# Antibody Fv variants against pilus assembly protein PilZ

The target was pilus assembly protein PilZ from unclassified Candidatus Omnitrophota.

Target sequence (residues cited without a prefix): MAQERREFHRVPQQFEVQYRLAGQMAASWHPAVTLNLSAAGVRMATDESLENDASVELKLQLPNSPQPLVVHGRVIWSQLQASGVCEIGVAFVDQSPEQQLHLDTLVQFLRKNV

Starting Fv (heavy chain H: and light chain L:, each numbered sequentially): VH: QVQLQQSGAELSKPGASVKMSCKASGYTSPSHIMHWIKQRPGQGLEWIGYIQISRGIIEYNQNFKDKATLTADKSSSTAYMELSSLTSEDSAVYYCARRLLTEDYWGQGTTLTVSS VL: DIQLTQSPSSLAVSAGDNVTMSCKSSQSLQREGSPVNYLAWYQQKPGQSPKLLIYWGSKRESGVPDRFTGSGSGTDFTLTISRVQVEDLAIYYCHQFFDHETFGGGTKLEIK

A model of the two together, with the target as the first chain:
Amino acid sequence: MAQERREFHRVPQQFEVQYRLAGQMAASWHPAVTLNLSAAGVRMATDESLENDASVELKLQLPNSPQPLVVHGRVIWSQLQASGVCEIGVAFVDQSPEQQLHLDTLVQFLRKNV
Amino acid sequence: QVQLQQSGAELSKPGASVKMSCKASGYTSPSHIMHWIKQRPGQGLEWIGYIQISRGIIEYNQNFKDKATLTADKSSSTAYMELSSLTSEDSAVYYCARRLLTEDYWGQGTTLTVSS
Amino acid sequence: DIQLTQSPSSLAVSAGDNVTMSCKSSQSLQREGSPVNYLAWYQQKPGQSPKLLIYWGSKRESGVPDRFTGSGSGTDFTLTISRVQVEDLAIYYCHQFFDHETFGGGTKLEIK
Repeated sequence: MAQERREFHRVPQQFEVQYRLAGQMAASWHPAVTLNLSAAGVRMATDESLENDASVELKLQLPNSPQPLVVHGRVIWSQLQASGVCEIGVAFVDQSPEQQLHLDTLVQFLRKNV
Repeated sequence: QVQLQQSGAELSKPGASVKMSCKASGYTSPSHIMHWIKQRPGQGLEWIGYIQISRGIIEYNQNFKDKATLTADKSSSTAYMELSSLTSEDSAVYYCARRLLTEDYWGQGTTLTVSS
Repeated sequence: DIQLTQSPSSLAVSAGDNVTMSCKSSQSLQREGSPVNYLAWYQQKPGQSPKLLIYWGSKRESGVPDRFTGSGSGTDFTLTISRVQVEDLAIYYCHQFFDHETFGGGTKLEIK
């Protein structure tokens, strides 16, 4: 069960992100679509189920920057739907203060452009 | 990138069975989902079902539960569909597809003709 | 199962016209607590595999011209094509992926 903190606002915009399992040197980035995003985590959809507690990396495009932000996350839940869509909840972990600031900025940007 | 290669056209007789294949290449995850879709000539699209390659989790459209059997070979990233008790209504193009939610990949289609 | 009803079944217009087509679902395609709709629009040109145009109800696929617009929510969805081009001749299908998967019957667009 995810214990989401209410102090982080979730932005319900859909956009493409990329993810991969952490620790796989040759792993390709796999696409997913966000369903909501906050500075603390993301709910996303993809065509792949992941195990709970799996470590992932997420690549997020920042506004006004060509450099993506890569953050680490832990899979909190994963649910395969009858349609074959898999919804995945990921908590961001081990963020540096700089990464946290970038996440906050991205969330604020998305809120303004809804 | 991801490519889906389907087996060649089939000509079959009523009452027979046919098994067709869909091989995935490029980025291939053992946990990905492969869909199958039917399209009869001049008609719309019908979803048959999906199979998750690695775990063999299958969902069928109820209209195809007694017609189609989905299987997979994890080691070759190949999905299979067998159609049984063929009738003329089974004459169609059959697509396999992988939905990445932001860009779909579809096979080229396998044409099945059932003639007496 | 969720049924999708598309209308009209076909229409013919002149190049440059604006076109609107409808997709109605027998039940809501929006999960509680989520703003997204589990609906997509596909274009199928003669002799080709279907191609994704719009996903999640309104999000345009990369490379799709901005004259294609998906709108609506819940049970009622619309695809609008502004300034129709000759190359838009196709059958357009709506598609739900909320519970199992269903395609609508299609709307055939012809250019006079």

All structures and binding outcomes described here were predicted by computation, not measured in a laboratory.

## H:p.His32Tyr

The H:p.His32Tyr variant ranked about the same as the starting design, which remained the template, the best design so far. In CDR-H1, histidine only grazed target Asp47, and the larger tyrosine did no more. H:Leu100 gained packing against Asp47, with no evident benefit.

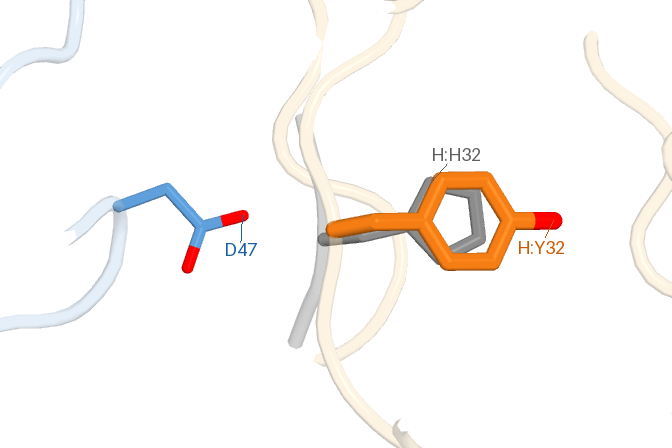
H:p.His32Tyr near target Asp47, with the old binder overlaid on the new pose, the old side chain gray, the new one orange and the target residue blue. Dashes in these pictures mark polar contacts in a single prediction; a bond that most other predictions lack is treated as absent in the text.

## L:p.Tyr55Asp

The framework change L:p.Tyr55Asp ranked better and was carried into the template. Neither residue made a persistent target contact. Nearby, however, L:Lys59 traded a hydrogen bond to the Gln14 backbone for a salt bridge with target Glu16. H:Thr102 also lost its packing against Val33, and L:Arg31 came close to the similarly charged Arg43. The benefit was presumably indirect, possibly arising from the new salt bridge.

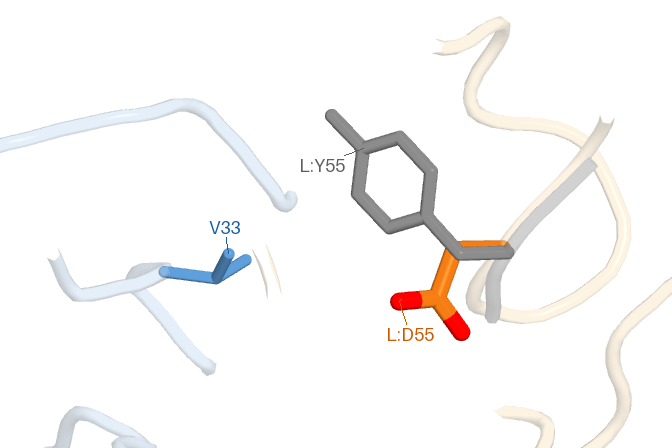
L:p.Tyr55Asp, shown with target Val33.

## H:p.Ile33Tyr

With H:p.Ile33Tyr, the design ranked far worse, and the template was kept. This CDR-H1 isoleucine had rested against target Leu80 and Gly84 while its backbone hydrogen-bonded to that of Asp47. Tyrosine retained only the Gly84 contact, and H:Tyr50 lost both its Leu80 packing and its bond to the Gln81 backbone. The long aromatic side chain probably fitted poorly in a space suited to a compact aliphatic one, disturbing its neighbour as well.

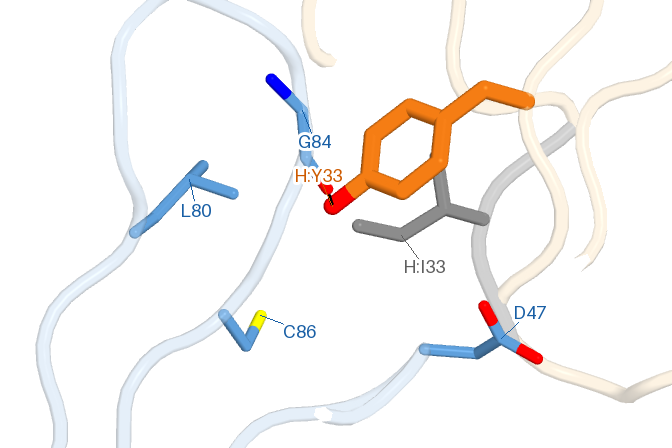
H:p.Ile33Tyr with target Asp47, Leu80, Gly84 and Cys86.

## L:p.Pro35Asn

L:p.Pro35Asn ranked better, and this variant became the template. The CDR-L1 proline had no lasting contact with the target, whereas asparagine packed against Pro12 and Gln13 and formed a main-chain hydrogen bond with the Pro12 backbone. Proline lacks an amide hydrogen and restricts loop geometry, so the gain may have owed as much to its removal as to asparagine itself.

Elsewhere, H:Gln52 reached Leu80, and H:Leu101 engaged Asp47 through packing and a backbone hydrogen bond. Contacts of H:Thr102 with Glu16 and of L:Trp56 with target Leu35 were lost.

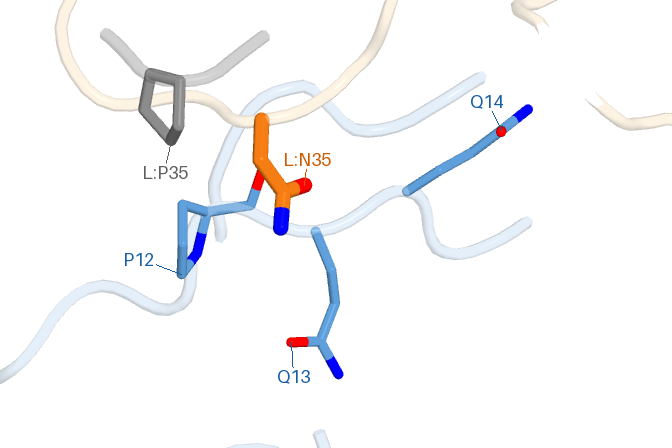
L:p.Pro35Asn with target Pro12, Gln13 and Gln14.

## L:p.Tyr38Trp

The ranking was essentially unchanged by L:p.Tyr38Trp, which was not retained. In CDR-L1, tyrosine had packed against target Leu35 and hydrogen-bonded to Glu87. Tryptophan covered Leu35, Val85 and Glu87 but made no such bond. L:Arg31 moved away from Arg43 and lost its hydrogen bond to Gln81. Broader packing and reduced charge repulsion may have been offset by the cost of accommodating a larger ring.

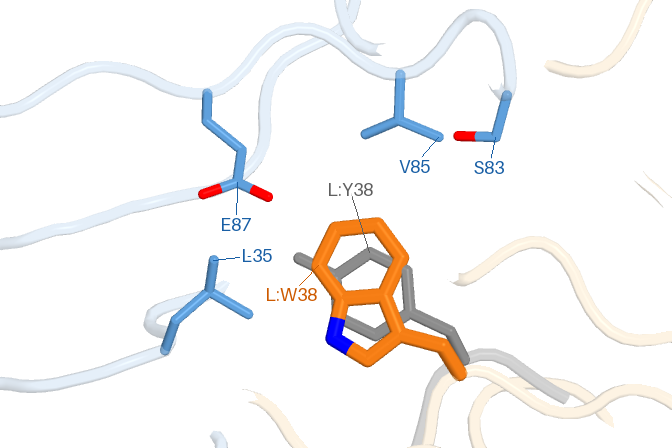
L:p.Tyr38Trp with target Leu35, Ser83, Val85 and Glu87.

## H:p.Tyr50Gln

The H:p.Tyr50Gln variant ranked worse and was set aside. The CDR-H2 tyrosine had lain across target Leu80 and the Ala82–Gly84 loop, hydrogen-bonding to the Gln81 backbone. Glutamine offered only a bond to the Ala82 backbone. H:Gln52 also lost Leu80, and H:Leu101 exchanged packing against Asp47 for Pro31. A flexible polar side chain appeared to be a poor partner for this patch of leucine and small residues.

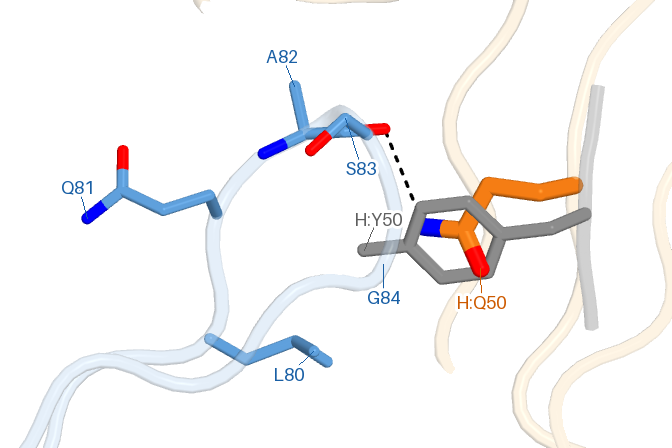
H:p.Tyr50Gln with target Leu80 through Gly84.

## H:p.Tyr50Leu

H:p.Tyr50Leu ranked about level with the template, which kept its tyrosine. Leucine touched only target Ser83, while H:Ile33 gained packing against Gly84. Losing the ring's wider contacts and its Gln81 hydrogen bond therefore carried little net cost. The contrast with glutamine suggested that hydrophobic character mattered more here than hydrogen bonding.

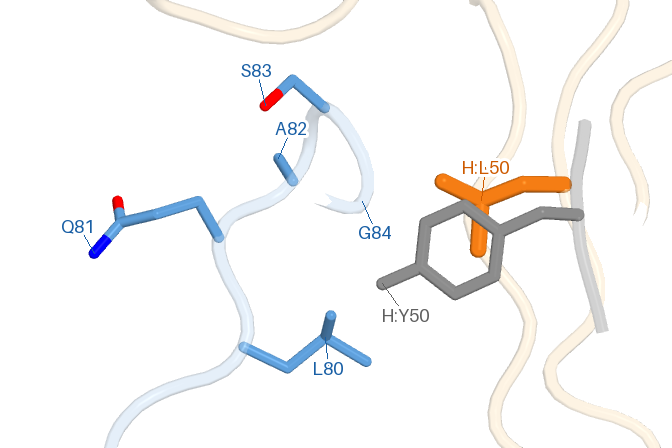
H:p.Tyr50Leu with target Leu80 through Gly84.

## H:p.Tyr50His

The H:p.Tyr50His change ranked worse, leaving the template as it was. Like leucine, histidine kept only the Ser83 contact, and H:Ile33 gained Gly84. This time, however, H:Ile33 lost its packing against Leu80, as did H:Leu101 against Asp47. An aromatic ring alone was apparently insufficient: both polar replacements fared worse, while the nonpolar one was tolerated.

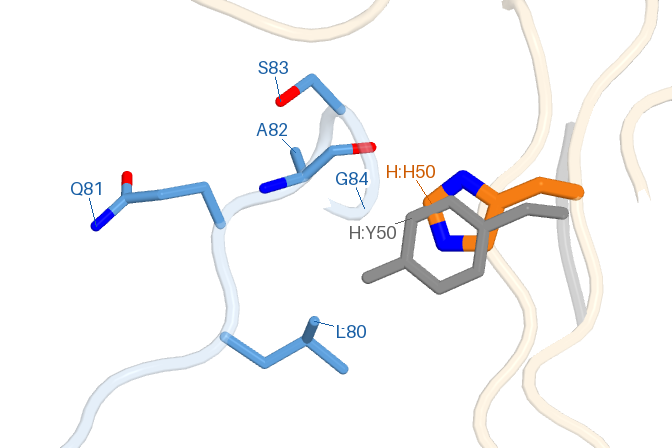
H:p.Tyr50His with target Leu80 through Gly84.

## L:p.Tyr38Phe

The variant carrying L:p.Tyr38Phe ranked better and replaced the template. Phenylalanine preserved the packing against target Leu35 but, lacking the hydroxyl, gave up the hydrogen bond to Glu87. L:Arg31 also lost its bond to Gln81. In the heavy chain, H:Ser31 gained a hydrogen bond to Glu48, H:Ile33 met Gly84 and H:Leu101 met Pro31.

As with tryptophan, the bond from this position to Glu87 appeared dispensable. The smaller ring may have let the Fv settle more favourably across the target.

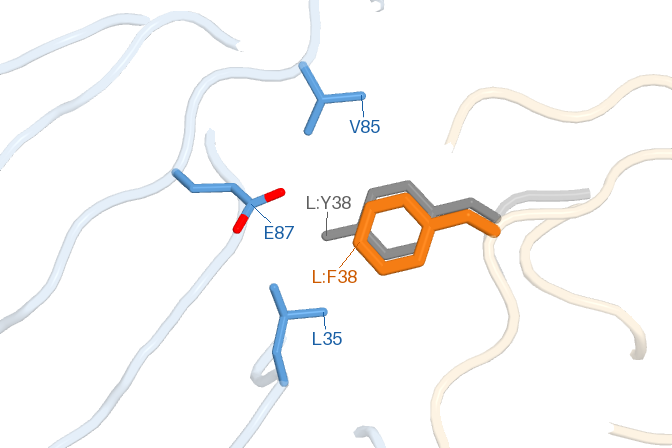
L:p.Tyr38Phe with target Leu35, Val85 and Glu87.

## H:p.Tyr50Leu

On the template now containing L:Phe38, H:p.Tyr50Leu again ranked about the same and was not adopted. Tyrosine's contacts from Leu80 to Gly84 shrank to packing against Ser83, with no gain elsewhere. The target contacts did not explain this tolerance, although it was consistent with a preference for hydrophobic bulk.

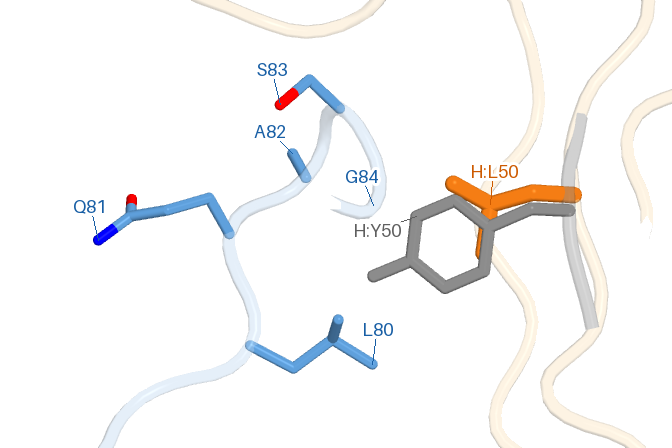
H:p.Tyr50Leu with target Leu80, Gln81, Ala82, Ser83 and Gly84.

## L:p.Arg31Tyr

L:p.Arg31Tyr ranked far worse and was discarded. The CDR-L1 arginine had formed a salt bridge with target Glu87 while lying against Arg43, despite their shared charge. Tyrosine packed against Leu35, Arg43 and Glu87 and hydrogen-bonded to both charged residues. H:Leu101 gained Ala45, but packing of H:Leu100 against Asp47 and of L:Ser34 against Leu35 disappeared. The added neutral contacts probably could not replace the charge pairing with Glu87.

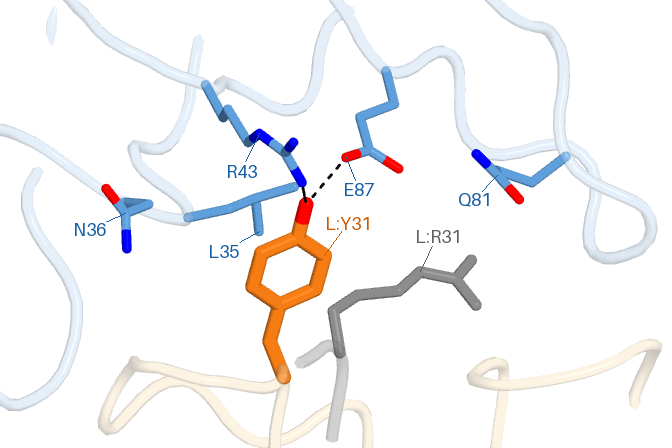
L:p.Arg31Tyr with target Leu35, Asn36, Arg43, Gln81 and Glu87.

## L:p.Ser34Ile

After L:p.Ser34Ile, the design ranked far worse, so the template kept serine. That small CDR-L1 residue had hydrogen-bonded to the backbones of target Pro12 and Leu35 and packed against the latter. Isoleucine touched Leu35 and Arg43 but had no hydroxyl to supply those bonds, and the adjacent L:Gly33 lost its backbone bond to Asn36.

Packing also shifted from Arg43 to Glu87 for L:Arg31, and from Pro31 to Val33 and Ala45 for H:Leu101. The likeliest cause of the decline was the loss of the loop's polar anchoring.

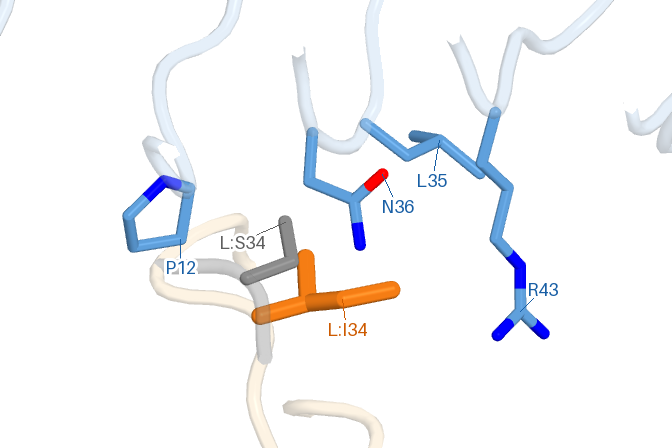
L:p.Ser34Ile with target Pro12, Leu35, Asn36 and Arg43.

## H:p.Glu59Asn

H:p.Glu59Asn made no appreciable difference to the ranking and was not carried forward. In CDR-H2, glutamate's packing against target Ala82 gave way to a hydrogen bond from asparagine to the Ala82 backbone, and H:Leu101 gained Ala45. The glutamate had no salt bridge with the target to lose, so one modest contact seemingly substituted for another.

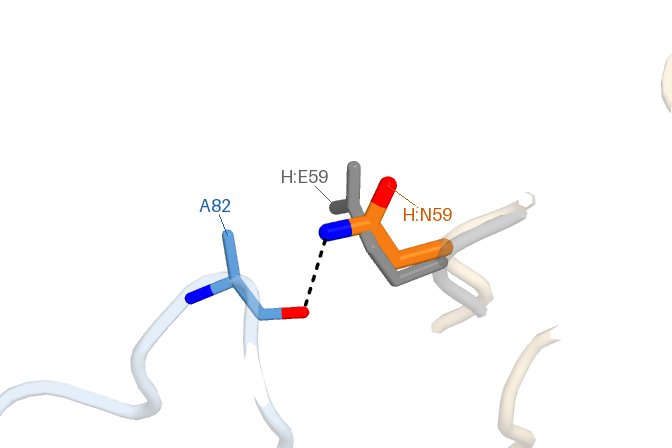
H:p.Glu59Asn with target Ala82.

## L:p.Phe97Leu

The L:p.Phe97Leu variant ranked worse, and the template stood. At this CDR-L3 position, both residues packed against target Val85 and bonded to Ser83 through their backbone, so the direct contacts did not explain the result. Farther away, H:Ser31 lost its hydrogen bond to Glu48 and L:Trp56 lost contact with Ala45. The phenyl ring may have helped support the wider interface.

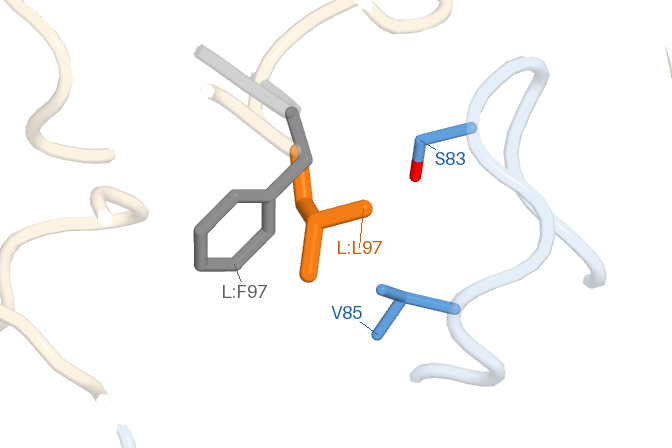
L:p.Phe97Leu with target Ser83 and Val85.

## Final design

The best design overall carried L:p.Tyr55Asp/p.Pro35Asn/p.Tyr38Phe and an unchanged heavy chain. It ranked far better than the starting Fv, and its interface was predicted with confidence.

Final sequence: VH: QVQLQQSGAELSKPGASVKMSCKASGYTSPSHIMHWIKQRPGQGLEWIGYIQISRGIIEYNQNFKDKATLTADKSSSTAYMELSSLTSEDSAVYYCARRLLTEDYWGQGTTLTVSS VL: DIQLTQSPSSLAVSAGDNVTMSCKSSQSLQREGSNVNFLAWYQQKPGQSPKLLIDWGSKRESGVPDRFTGSGSGTDFTLTISRVQVEDLAIYYCHQFFDHETFGGGTKLEIK

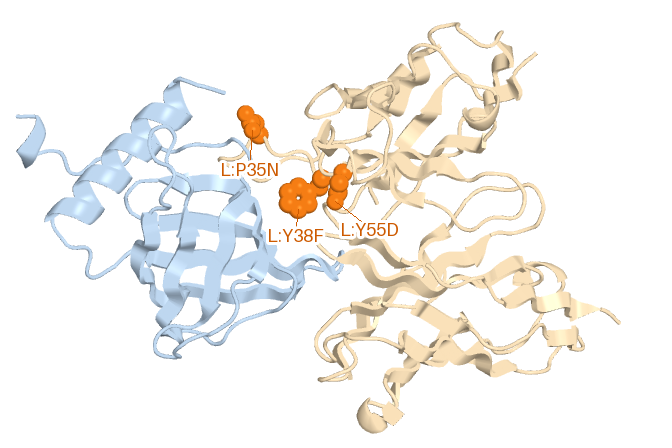
The final complex, with the target pale blue, the binder pale orange and side chains that differ from the start as orange spheres.

## What the predictions favoured

In CDR-L1, the predictions favoured a positive side chain at L:Arg31 opposite target Glu87 and a small hydrogen-bonding one at L:Ser34. They also favoured a backbone able to pair with Pro12, as at L:Asn35, and a plain phenyl ring at L:Phe38 against Leu35. Elsewhere in the light chain, L:Asp55 was preferred to tyrosine and L:Phe97 to leucine, probably for indirect reasons.

Against target Leu80–Gly84, they favoured compact aliphatic packing at H:Ile33 and hydrophobic bulk at H:Tyr50, where leucine served about equally well. H:His32 and H:Glu59 each tolerated the one replacement tested. Contacts from H:Ser29 and H:Ser31 to Glu48, and from CDR-H3 to Pro31 and Asp47, also formed part of the modelled interface, but those binder residues were not varied.

The changes to avoid were a bulky ring in place of H:Ile33, glutamine or histidine in place of H:Tyr50, and extra packing gained at the expense of the L:Arg31 salt bridge or the L:Ser34 hydrogen bonds.